# A nanobody on a Roadblock/LAMTOR2 domain surface: reading an interface one substitution at a time

## The two chains and the site

We started with two sequences. The target was a Roadblock/LAMTOR2 domain-containing protein, and the chain shown may be only one domain of it. The binder was a nanobody of 121 residues.

Target: MADLNSSCAELVGNVNDALGAAVVDLSSGLLLAAHHTVPYFTQSYLDAVAAAAVDMFRGKTITTVEQLLANQRGTAVQNSIKEVQMSTEHTYHFMSVIPGKENCLLVLITGRKANLGMGWSSLRTALPNVASMCP

Starting nanobody: QVQLVESGGGLVQAGGSLRLSCAASGFTDNLYDGAWYRQAPGKEREWVAAINPIGSLTRYADSVKGRFTISRDNAKNTVYLQMNSLKPEDTAVYYCNVAKISSSGFLNSYWGQGTQVTVSA

Structure prediction before any mutation:
């Protein structure tokens, strides 16, 4: 059965040291799907990760830069951030906008033992299936 | 068993106000996201507003910003949508949505049956 929750679970299962995955609607900040294997990935925690992602991809700071670029180039520049890699002291975060679904974001969170290349490869391999199920 | 029951819809003149309520039952705690969606005849369901579990973060669709306010009363397990300055284009069935991370680590989504809002010119 293919659904967004199952896609998140499959991604988590395919990556060594994976902690969780989620699909975020960038327009609403809502989680559309999630799976995690650790107790501290509470509702509040995942909501905060989603809010941070919305700020990074669609927030005022990036839209200000996009507006300046649009003015200088004479063309529209919006929704230009497509991927973000973030490393914290204890985790890696892999974030990619879903191709063809500009308001859907796939997030993979791993511990620091994960291989960065395998994390990205696995996330990118999941994108076509996730894209087919995003609004 | 989880149930969401919307109420507060009805017929109202443009410029008027309505307050929608979504009573949630069957949850063991208040740790869920709340949201409102709407669907006009012949259109796809669209997101309207969202609120986090403690009510500290709210978000709105551009078409309703400044006119609608989402809130919640966790003592009553109820999510509200205050709709002011209503326009005919706000006419739709409004659906309550709750999304909660389960003990197995999956996001479960629950929907109410909807309440009709009709805004006459």
């Amino acid at each position: 059965m293919a659904d967004l929750n199952s896609s998140c679970a499959e991604l988590v299962g395919n990556v060594n040291d994976a902690l969780g995955a989620a699909v975020v609607d960038l327009s609403s900040g809502l989680l559309l799907a999630a799976h995690h294997t650790v107790p501290y990935f509470t509702q509040s925690y995942l909501d905060a990760v989603a809010a941070a992602a919305v700020d990074m991809f669609r927030g005022k700071t990036i839209t200000t830069v996009e507006q300046l670029l649009a003015n200088q180039r004479g063309t529209a520049v919006q929704n230009s951030i497509k991927e973000v890699q973030m490393s914290t002291e204890h985790t890696y975060h892999f974030m990619s906008v879903i191709p063809g679904k500009e308001n859907c974001l796939l997030v993979l969170i791993t511990g620091r033992k994960a291989n960065l290349g395998m994390g990205w490869s696995s996330l990118r391999t999941a994108l076509p299936n996730v894209a087919s199920m995003c609004p | 068993q989880v149930q969401l029951v919307e109420s507060g819809g009805g017929l109202v003149q443009a410029g008027g106000s309505l307050r929608l309520s979504c009573a949630a039952s069957g949850f063991t705690d208040n740790l869920y996201d709340g949201a409102w969606y709407r669907q006009a005849p012949g259109k796809e369901r669209e997101w309207v507003a969202a609120i986090n579990p403690i009510g500290s973060l709210t978000r709105y669709a551009d078409s309703v910003k400044g006119r609608f306010t989402i809130s919640r009363d966790n003592a009553k397990n109820t999510v509200y949508l205050q709709m002011n300055s209503l326009k005919p284009e706000d006419t739709a069935v409004y659906y309550c949505n709750v999304a909660k991370i389960s003990s197995s680590g999956f996001l479960n989504s629950y929907w109410g049956q909807g309440t009709q809002v009709t805004v006459s010119a």

Numbering ran sequentially along each chain, not by an antibody scheme. Every structure and every outcome here was computed, and nobody has yet checked any of these effects at the bench.

The modelled site had three parts. One was a loop, from the target's Ser27 to Leu31. The next was the strand that followed it, Leu32 to His36. The third was helical surface, including the target's Asn5, Ala9, Gln43, Leu46 and Asp47.

The nanobody's CDR3 did much of the work. Its Leu107 lay against the target's Leu31, Leu32, Ala33 and Ala34, and its backbone paired with Ala34. Gly105 paired with His36 through backbone, and Phe106 covered Asn5, Ala9 and His35. Ile101 sat on Gln43 and Leu46. From CDR2, Ala50 and Arg59 reached the loop, helped by Trp47 of the framework. From CDR1, Asp33 hydrogen-bonded to Gln43.

Each candidate was built on the best design so far, and its substitutions were kept only if it was predicted to be better.

## CDR1 and the target's Gln43

The first candidate carried two substitutions: aspartate in place of Leu31, in CDR1, and isoleucine in place of Leu57, in CDR2. It was predicted to bind more tightly than the starting design, so both were carried forward. Leu31 had only grazed the target's Gln43. Asp31 lay against Gln43, and its side chain hydrogen-bonded to that residue's backbone and to Ser44. A charged, polar side chain probably suited this polar patch better than leucine did. Residue 57 had no steady contact before or after, so its share is unknown. One bond was lost, from the backbone of the binder's Ala99 to Gln43.

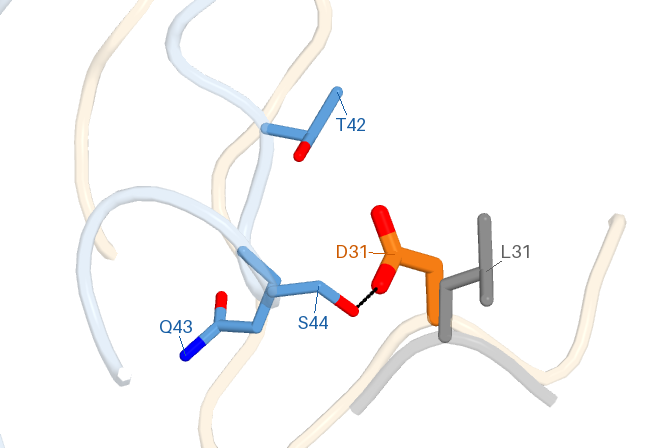
Close-up of aspartate in place of Leu31, with the target's Thr42, Gln43 and Ser44; the old side chain is gray, the new one orange and the target's residues blue. The close-ups each come from a single predicted structure, whose polar contacts are dashed; the text follows the consensus of the predictions, so the two can differ.

## CDR2 and the glycine loop

Next came tyrosine in place of Asn52, in CDR2. With it, the binder was predicted to hold the target more firmly, and Tyr52 was carried forward. Asn52 had made only slight contact with the target's Asp47. Tyr52 rested on Gly29 and hydrogen-bonded through its side chain to the Gly29 backbone. The likely reason is size: a large aromatic ring with a polar hydroxyl could cover the loop and bond to it as well.

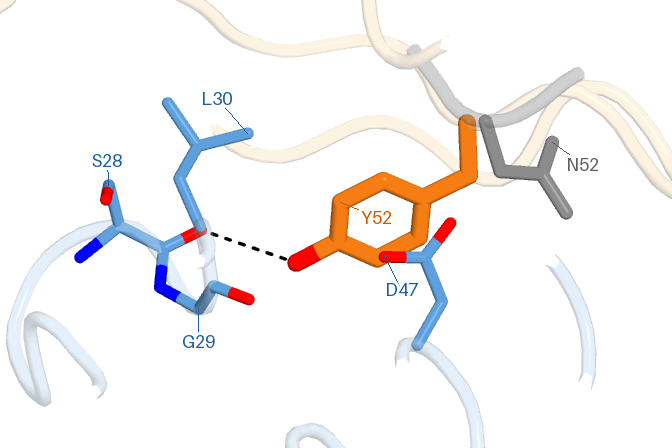
Close-up of tyrosine in place of Asn52, with the target's Ser28, Gly29, Leu30 and Asp47.

## CDR3 along the strand

The next candidate put aspartate in place of Ala99 and glutamate in place of Leu107, both in CDR3. Its predicted affinity fell far below that of the best design so far, which stayed as it was. Glu107 kept the backbone bonds to the target's Asn5 and Ala34 but lost contact with Leu32. Asp99 only skimmed Leu30, Leu31 and Gln43, and Gly105 lost its backbone bond to His35. Negative charge beside the greasy strand is a plausible cause, though the pair can't be separated.

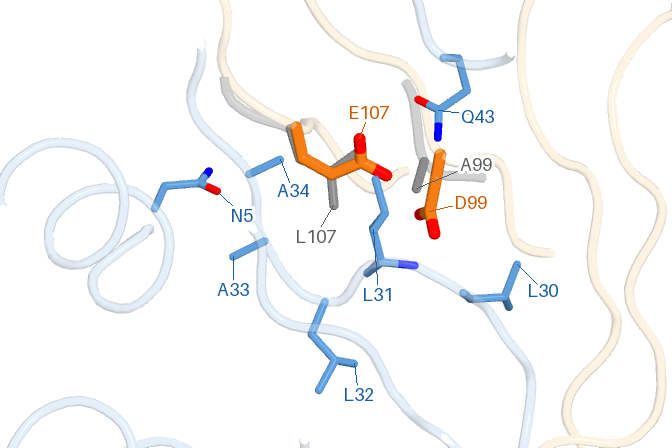
Close-up of glutamate in place of Leu107 and aspartate in place of Ala99, with the target's Asn5, Leu30, Leu31, Leu32, Ala33, Ala34 and Gln43.

Then leucine was tried in place of Ile101, also in CDR3. This candidate was predicted to be on par with the best design so far, and was not carried forward. Leu101 kept its neighbours' contacts with Gln43 and Leu46 and added the target's His36 and Thr42. Ala99 regained its backbone bond to Gln43, while Asp31 lost its bonds to Gln43 and Ser44. Swapping one greasy side chain for another of equal size seems to have changed little overall.

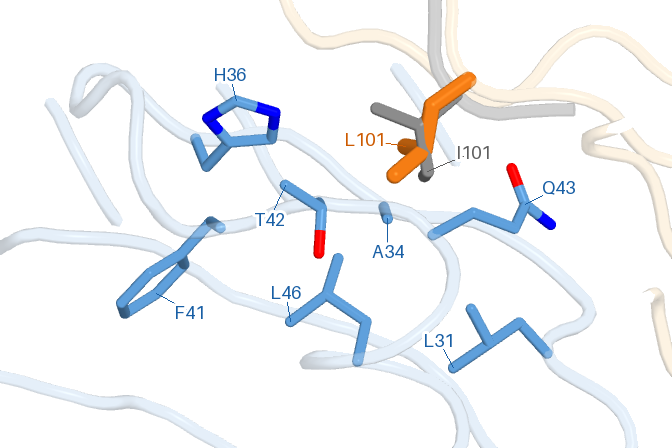
Close-up of leucine in place of Ile101, with the target's Leu31, Ala34, His36, Phe41, Thr42, Gln43 and Leu46.

Position 107 came up again, this time with methionine in place of Leu107. The binder was predicted to hold the target less firmly, so leucine stayed. Met107 kept both backbone bonds and still covered the target's Leu31, Ala33 and Ala34, but contact with Leu32 was gone. Methionine is greasy too, so the difference may lie in shape: its long, unbranched chain perhaps filled this spot less well.

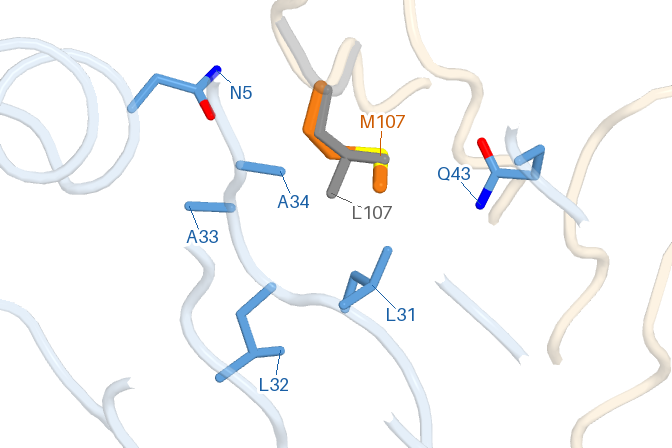
Close-up of methionine in place of Leu107, with the target's Asn5, Leu31, Leu32, Ala33, Ala34 and Gln43.

## The serine loop and the helix beside it

Back in CDR2, isoleucine was placed where Arg59 had been. Computed affinity decreased relative to the best design so far, and arginine was kept. Arg59 had lain across the target's Ser28 and Gly29; Ile59 reached only Ser28. A shorter side chain with no polar group was probably a poorer match for this polar loop.

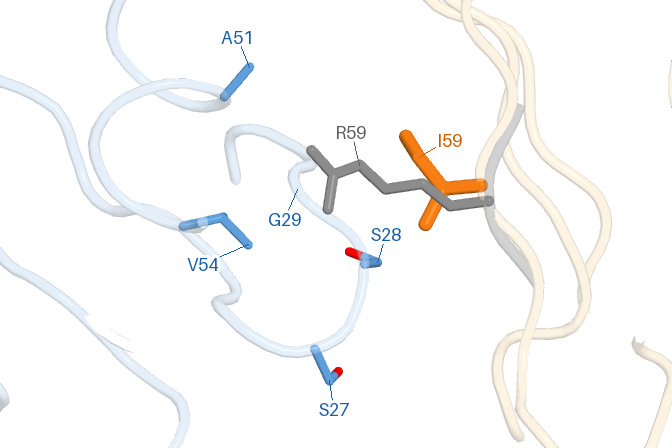
Close-up of isoleucine in place of Arg59, with the target's Ser27, Ser28, Gly29, Ala51 and Val54.

Another pair followed: threonine in place of Tyr52 and aspartate in place of Phe106. This candidate was predicted to bind far more loosely, and neither substitution was kept. Thr52 left the target's Gly29 and sat against Asp47 instead. Asp106 kept contact with Asn5 and gained a hydrogen bond to His35, but it no longer covered Ala9. Gly105 also lost its backbone bond to His35. Both positions gave up an aromatic ring, which may explain the size of the drop, but not which loss mattered more.

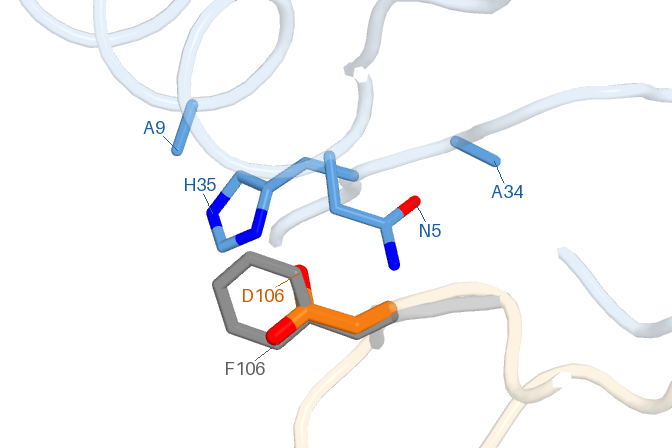
Close-up of aspartate in place of Phe106, with the target's Asn5, Ala9, Ala34 and His35.

The next candidate combined tyrosine in place of Arg59 with methionine in place of Phe106. With both, the binder was predicted to hold the target just as firmly, and the best design so far was unchanged. Tyr59 covered the same Ser28 and Gly29 as arginine had. Met106 kept Asn5 but lost the target's Ala9 and His35. Gly105 lost its bond to His35, and Leu107 lost both its pairing and its packing with Ala34. With so much missing, the contacts don't explain why the prediction held level.

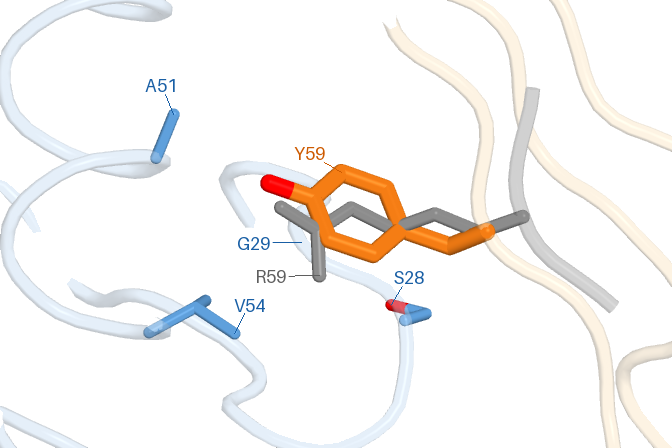
Close-up of tyrosine in place of Arg59, with the target's Ser28, Gly29, Ala51 and Val54.

## The CDR1 tip and the Gly105 edge

In CDR1, phenylalanine took the place of Tyr32. Predicted affinity matched that of the best design so far, and tyrosine stayed. Both side chains only brushed the target's Gln43. Asp31, next door, lost its bond to the Gln43 backbone. Since the two side chains differ by one hydroxyl, that group was probably not doing much here.

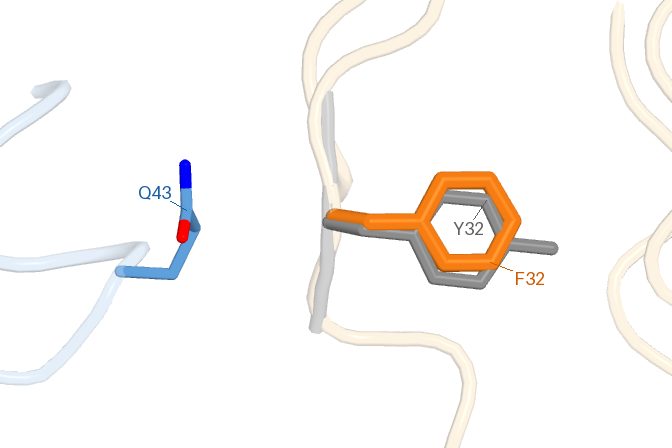
Close-up of phenylalanine in place of Tyr32, with the target's Gln43.

At the CDR3 edge, tyrosine was put in place of Gly105. The model expected binding on par with the best design so far, so glycine remained. The backbone bonds to the target's His35 and His36 survived, and the new ring spread over His36, Thr37, Val38 and Pro39. The contacts alone don't say why this extra cover brought no predicted gain.

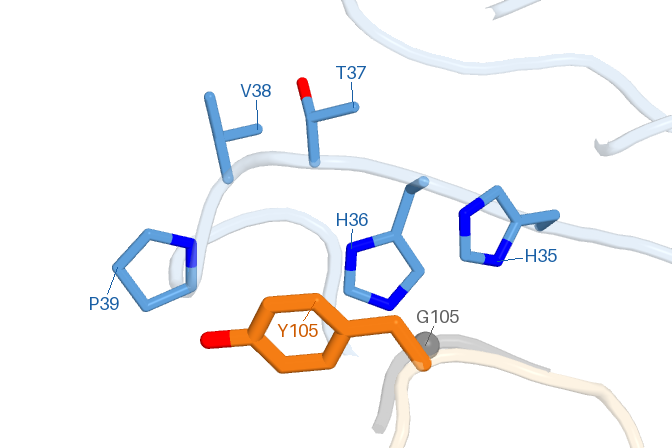
Close-up of tyrosine in place of Gly105, with the target's His35, His36, Thr37, Val38 and Pro39.

Both positions then changed together: isoleucine in place of Tyr32 and serine in place of Gly105. The binder was predicted to hold the target less firmly, and neither was adopted. Ser105 kept the backbone bonds and touched His36, whereas Ile32 lost steady contact with the target. Tyr52 gained a bond to the Leu30 backbone and Ala99 regained its own to Gln43, but Asp33 no longer lay against Leu30. Losing the aromatic ring at 32 may have hurt, though this pair doesn't isolate it.

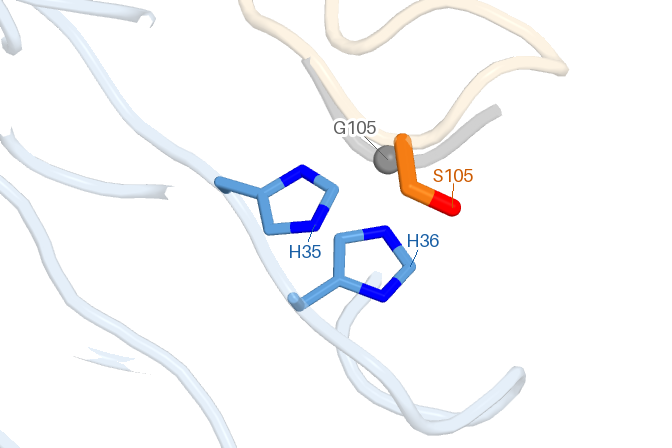
Close-up of serine in place of Gly105, with the target's His35 and His36.

Another CDR1 pair was glutamine in place of Asp31 and histidine in place of Tyr32. Predicted affinity matched the best design so far, which kept its aspartate and tyrosine. Gln31 lost the hydrogen bonds and only skimmed the target's Gln43 and Ser44; His32 grazed Gln43 much as tyrosine had. Ala99 regained its backbone bond to Gln43, which may have offset part of the loss.

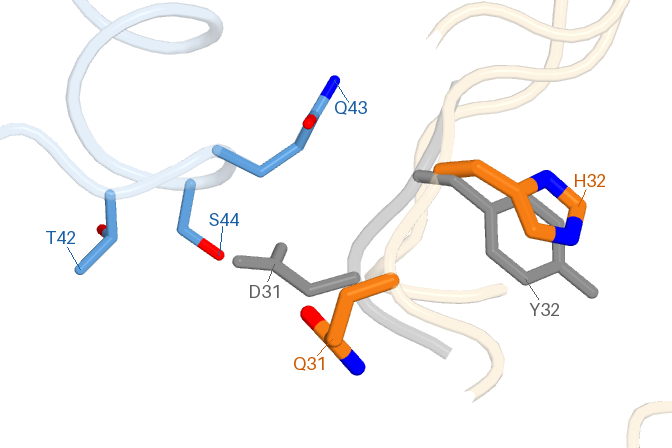
Close-up of glutamine in place of Asp31 and histidine in place of Tyr32, with the target's Thr42, Gln43 and Ser44.

Alanine was then tried in place of Gly105. This candidate, too, was predicted to be level with the best design so far, and glycine stayed. The backbone bonds to His35 and His36 held, and the added methyl group touched His36. So small a change probably had little to offer or to disturb.

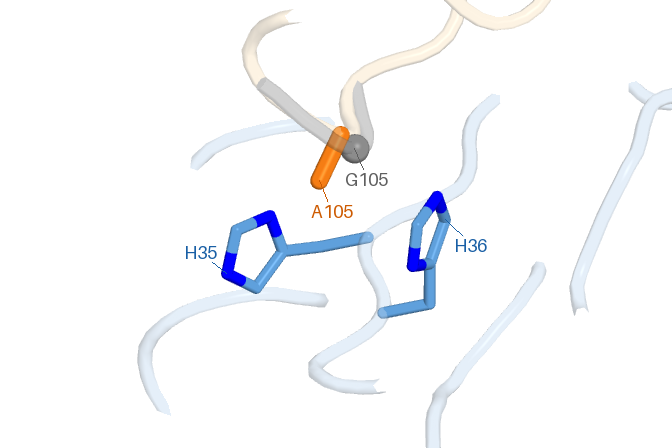
Close-up of alanine in place of Gly105, with the target's His35 and His36.

## CDR2 and its partners in CDR3 and CDR1

The next pair was histidine in place of Tyr52 and serine in place of Phe106. With it, the binder was predicted to hold the target less firmly, and both were dropped. His52 moved from the target's Gly29 to Asp47. Ser106 hydrogen-bonded to His35 but no longer covered Asn5 or Ala9, and Gly105 lost its bond to His35. Serine is small and polar, so lost greasy cover at 106 is a fair suspect, but position 52 changed too.

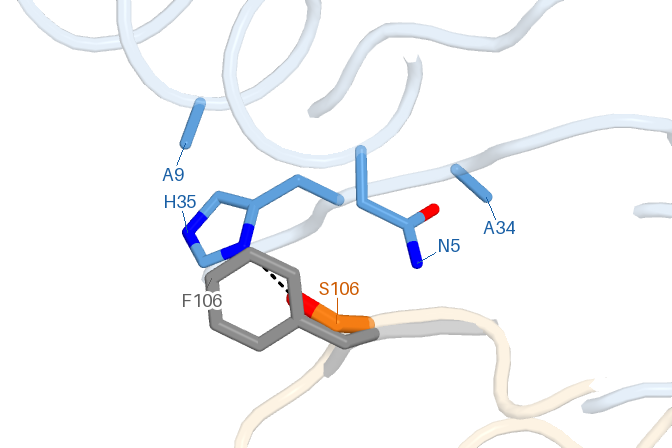
Close-up of serine in place of Phe106, with the target's Asn5, Ala9, Ala34 and His35.

Tryptophan in place of Tyr52 came next, on its own. Predicted affinity increased relative to the best design so far, and Trp52 was carried forward. It gave up tyrosine's bond to the Gly29 backbone but covered Gly29, Leu30 and Asp47 together. Arg59 now bonded to the loop's backbone and Ala99 to Gln43, while Asp31 lost its hydrogen bonds and Asp33 its contact with Leu30. The larger aromatic surface probably outweighed the lost bond.

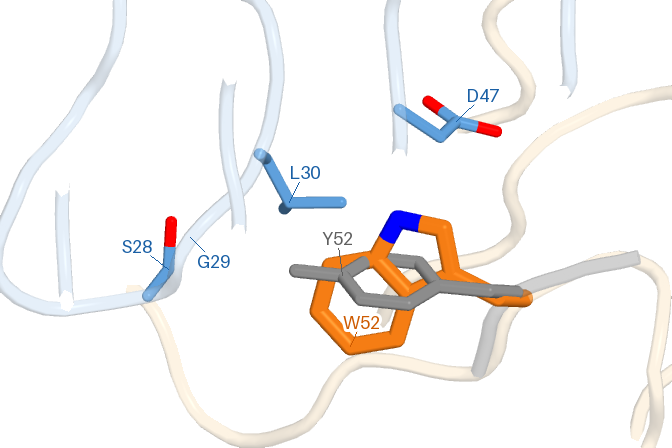
Close-up of tryptophan in place of Tyr52, with the target's Ser28, Gly29, Leu30 and Asp47.

With Trp52 in place, glutamine replaced Arg59. The candidate was predicted to bind about as tightly as the best design so far, so arginine stayed. Gln59 still lay on the target's Ser28 but lost arginine's side-chain bonds to the backbone of Ser27 and Ser28, and Trp47 lost its contact with Ser27. A polar side chain of fair length was apparently enough here, even without those bonds.

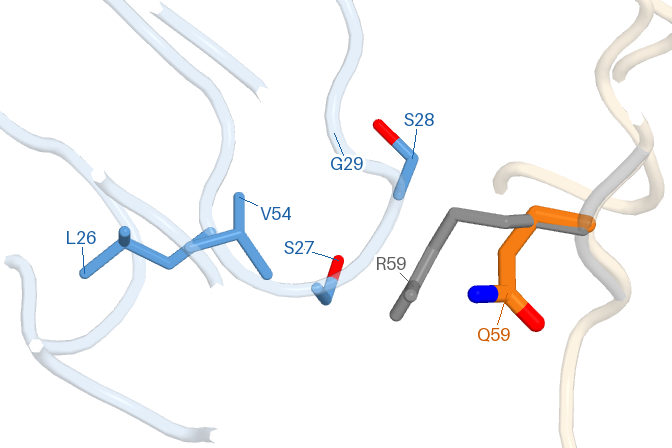
Close-up of glutamine in place of Arg59, with the target's Leu26, Ser27, Ser28, Gly29 and Val54.

The following pair was leucine in place of Arg59 and asparagine in place of Ala99. Its computed affinity was far lower, and neither was kept. Leu59 barely met Ser28. Asn99 traded its backbone bond to Gln43 for a side-chain bond to the Leu31 backbone, and Trp52 lost Leu30. Asp31 regained bonds to Gln43 and Ser44, evidently not enough to compensate. A greasy side chain at 59 was again a likely poor fit for the serines, but the share due to Asn99 is unknown.

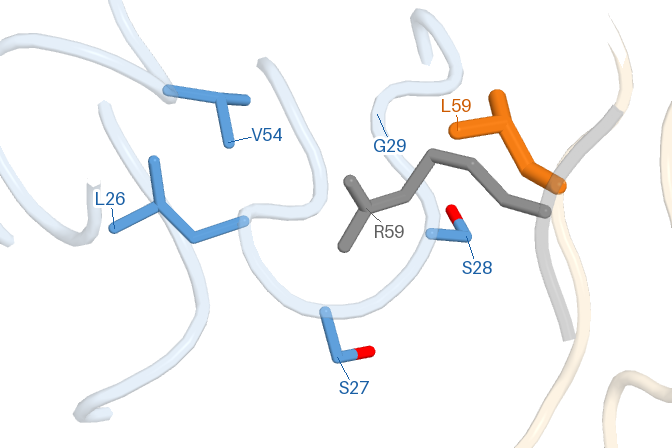
Close-up of leucine in place of Arg59, with the target's Leu26, Ser27, Ser28, Gly29 and Val54.

Finally, asparagine was placed where Asp33 had been, in CDR1. The binder was predicted to be looser than the best design so far, and aspartate stayed. Asp33 had bonded to the target's Gln43 despite sitting near the like-charged Asp47. Asn33 bonded to Asp47 and touched Leu30, but the bond to Gln43 was gone, as was Ala99's. Easing the charge clash did not make up for this, perhaps because Gln43 was the more valuable partner.

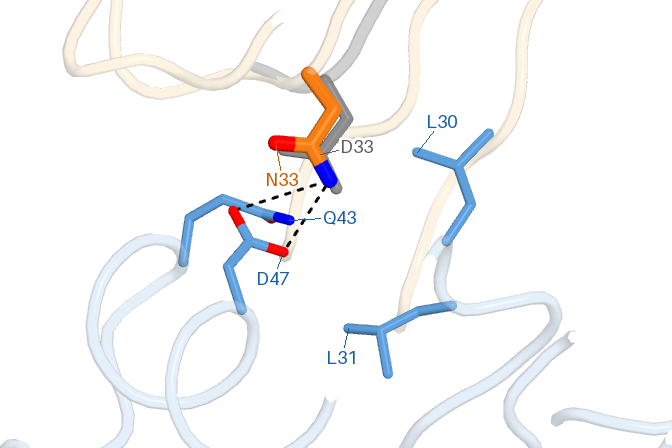
Close-up of asparagine in place of Asp33, with the target's Leu30, Leu31, Gln43 and Asp47.

## The final complex

The overall best was the candidate with tryptophan at 52. It differed from the starting design by Asp31, Trp52 and Ile57, and was predicted to bind far more tightly. The model placed its interface with confidence.

Final nanobody: QVQLVESGGGLVQAGGSLRLSCAASGFTDNDYDGAWYRQAPGKEREWVAAIWPIGSITRYADSVKGRFTISRDNAKNTVYLQMNSLKPEDTAVYYCNVAKISSSGFLNSYWGQGTQVTVSA

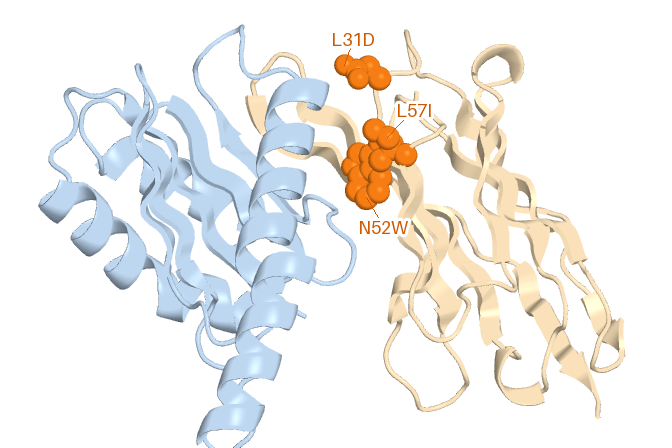
The whole final complex, with the target pale blue, the binder pale orange and the side chains that differ from the start shown as orange spheres.

## What this target wants from a binder

The predictions favored a broad aromatic side chain at binder position 52, over the target's Gly29 and Leu30. Tryptophan came out ahead of tyrosine, and tyrosine ahead of asparagine. Threonine and histidine appeared only in weaker pairs, so their own effects remain uncertain.

At position 107, they favored leucine against the target's Leu31 to Ala34. Methionine was predicted to be weaker, and glutamate belonged to a much weaker pair. Position 106 seemed to want a greasy side chain: phenylalanine served, methionine was tolerated alongside Tyr59, and the pairs with aspartate or serine fell. At 101, isoleucine and leucine were equivalent.

Near the target's Ser27 and Ser28, position 59 favored arginine, glutamine or, in a pair, tyrosine. Isoleucine was predicted to be worse, and leucine sat in a much weaker pair, so purely greasy side chains are best avoided there.

Around Gln43, the predictions favored keeping Asp33. Asp31 arrived in an improved pair, yet glutamine beside His32 did equally well, so a polar side chain may suffice. Position 32 accepted phenylalanine, while isoleucine is doubtful. Position 105 tolerated alanine and tyrosine without gain, so its value seems to lie in its backbone bonds. At 99, alanine is the cautious choice, since aspartate and asparagine each appeared in much weaker pairs.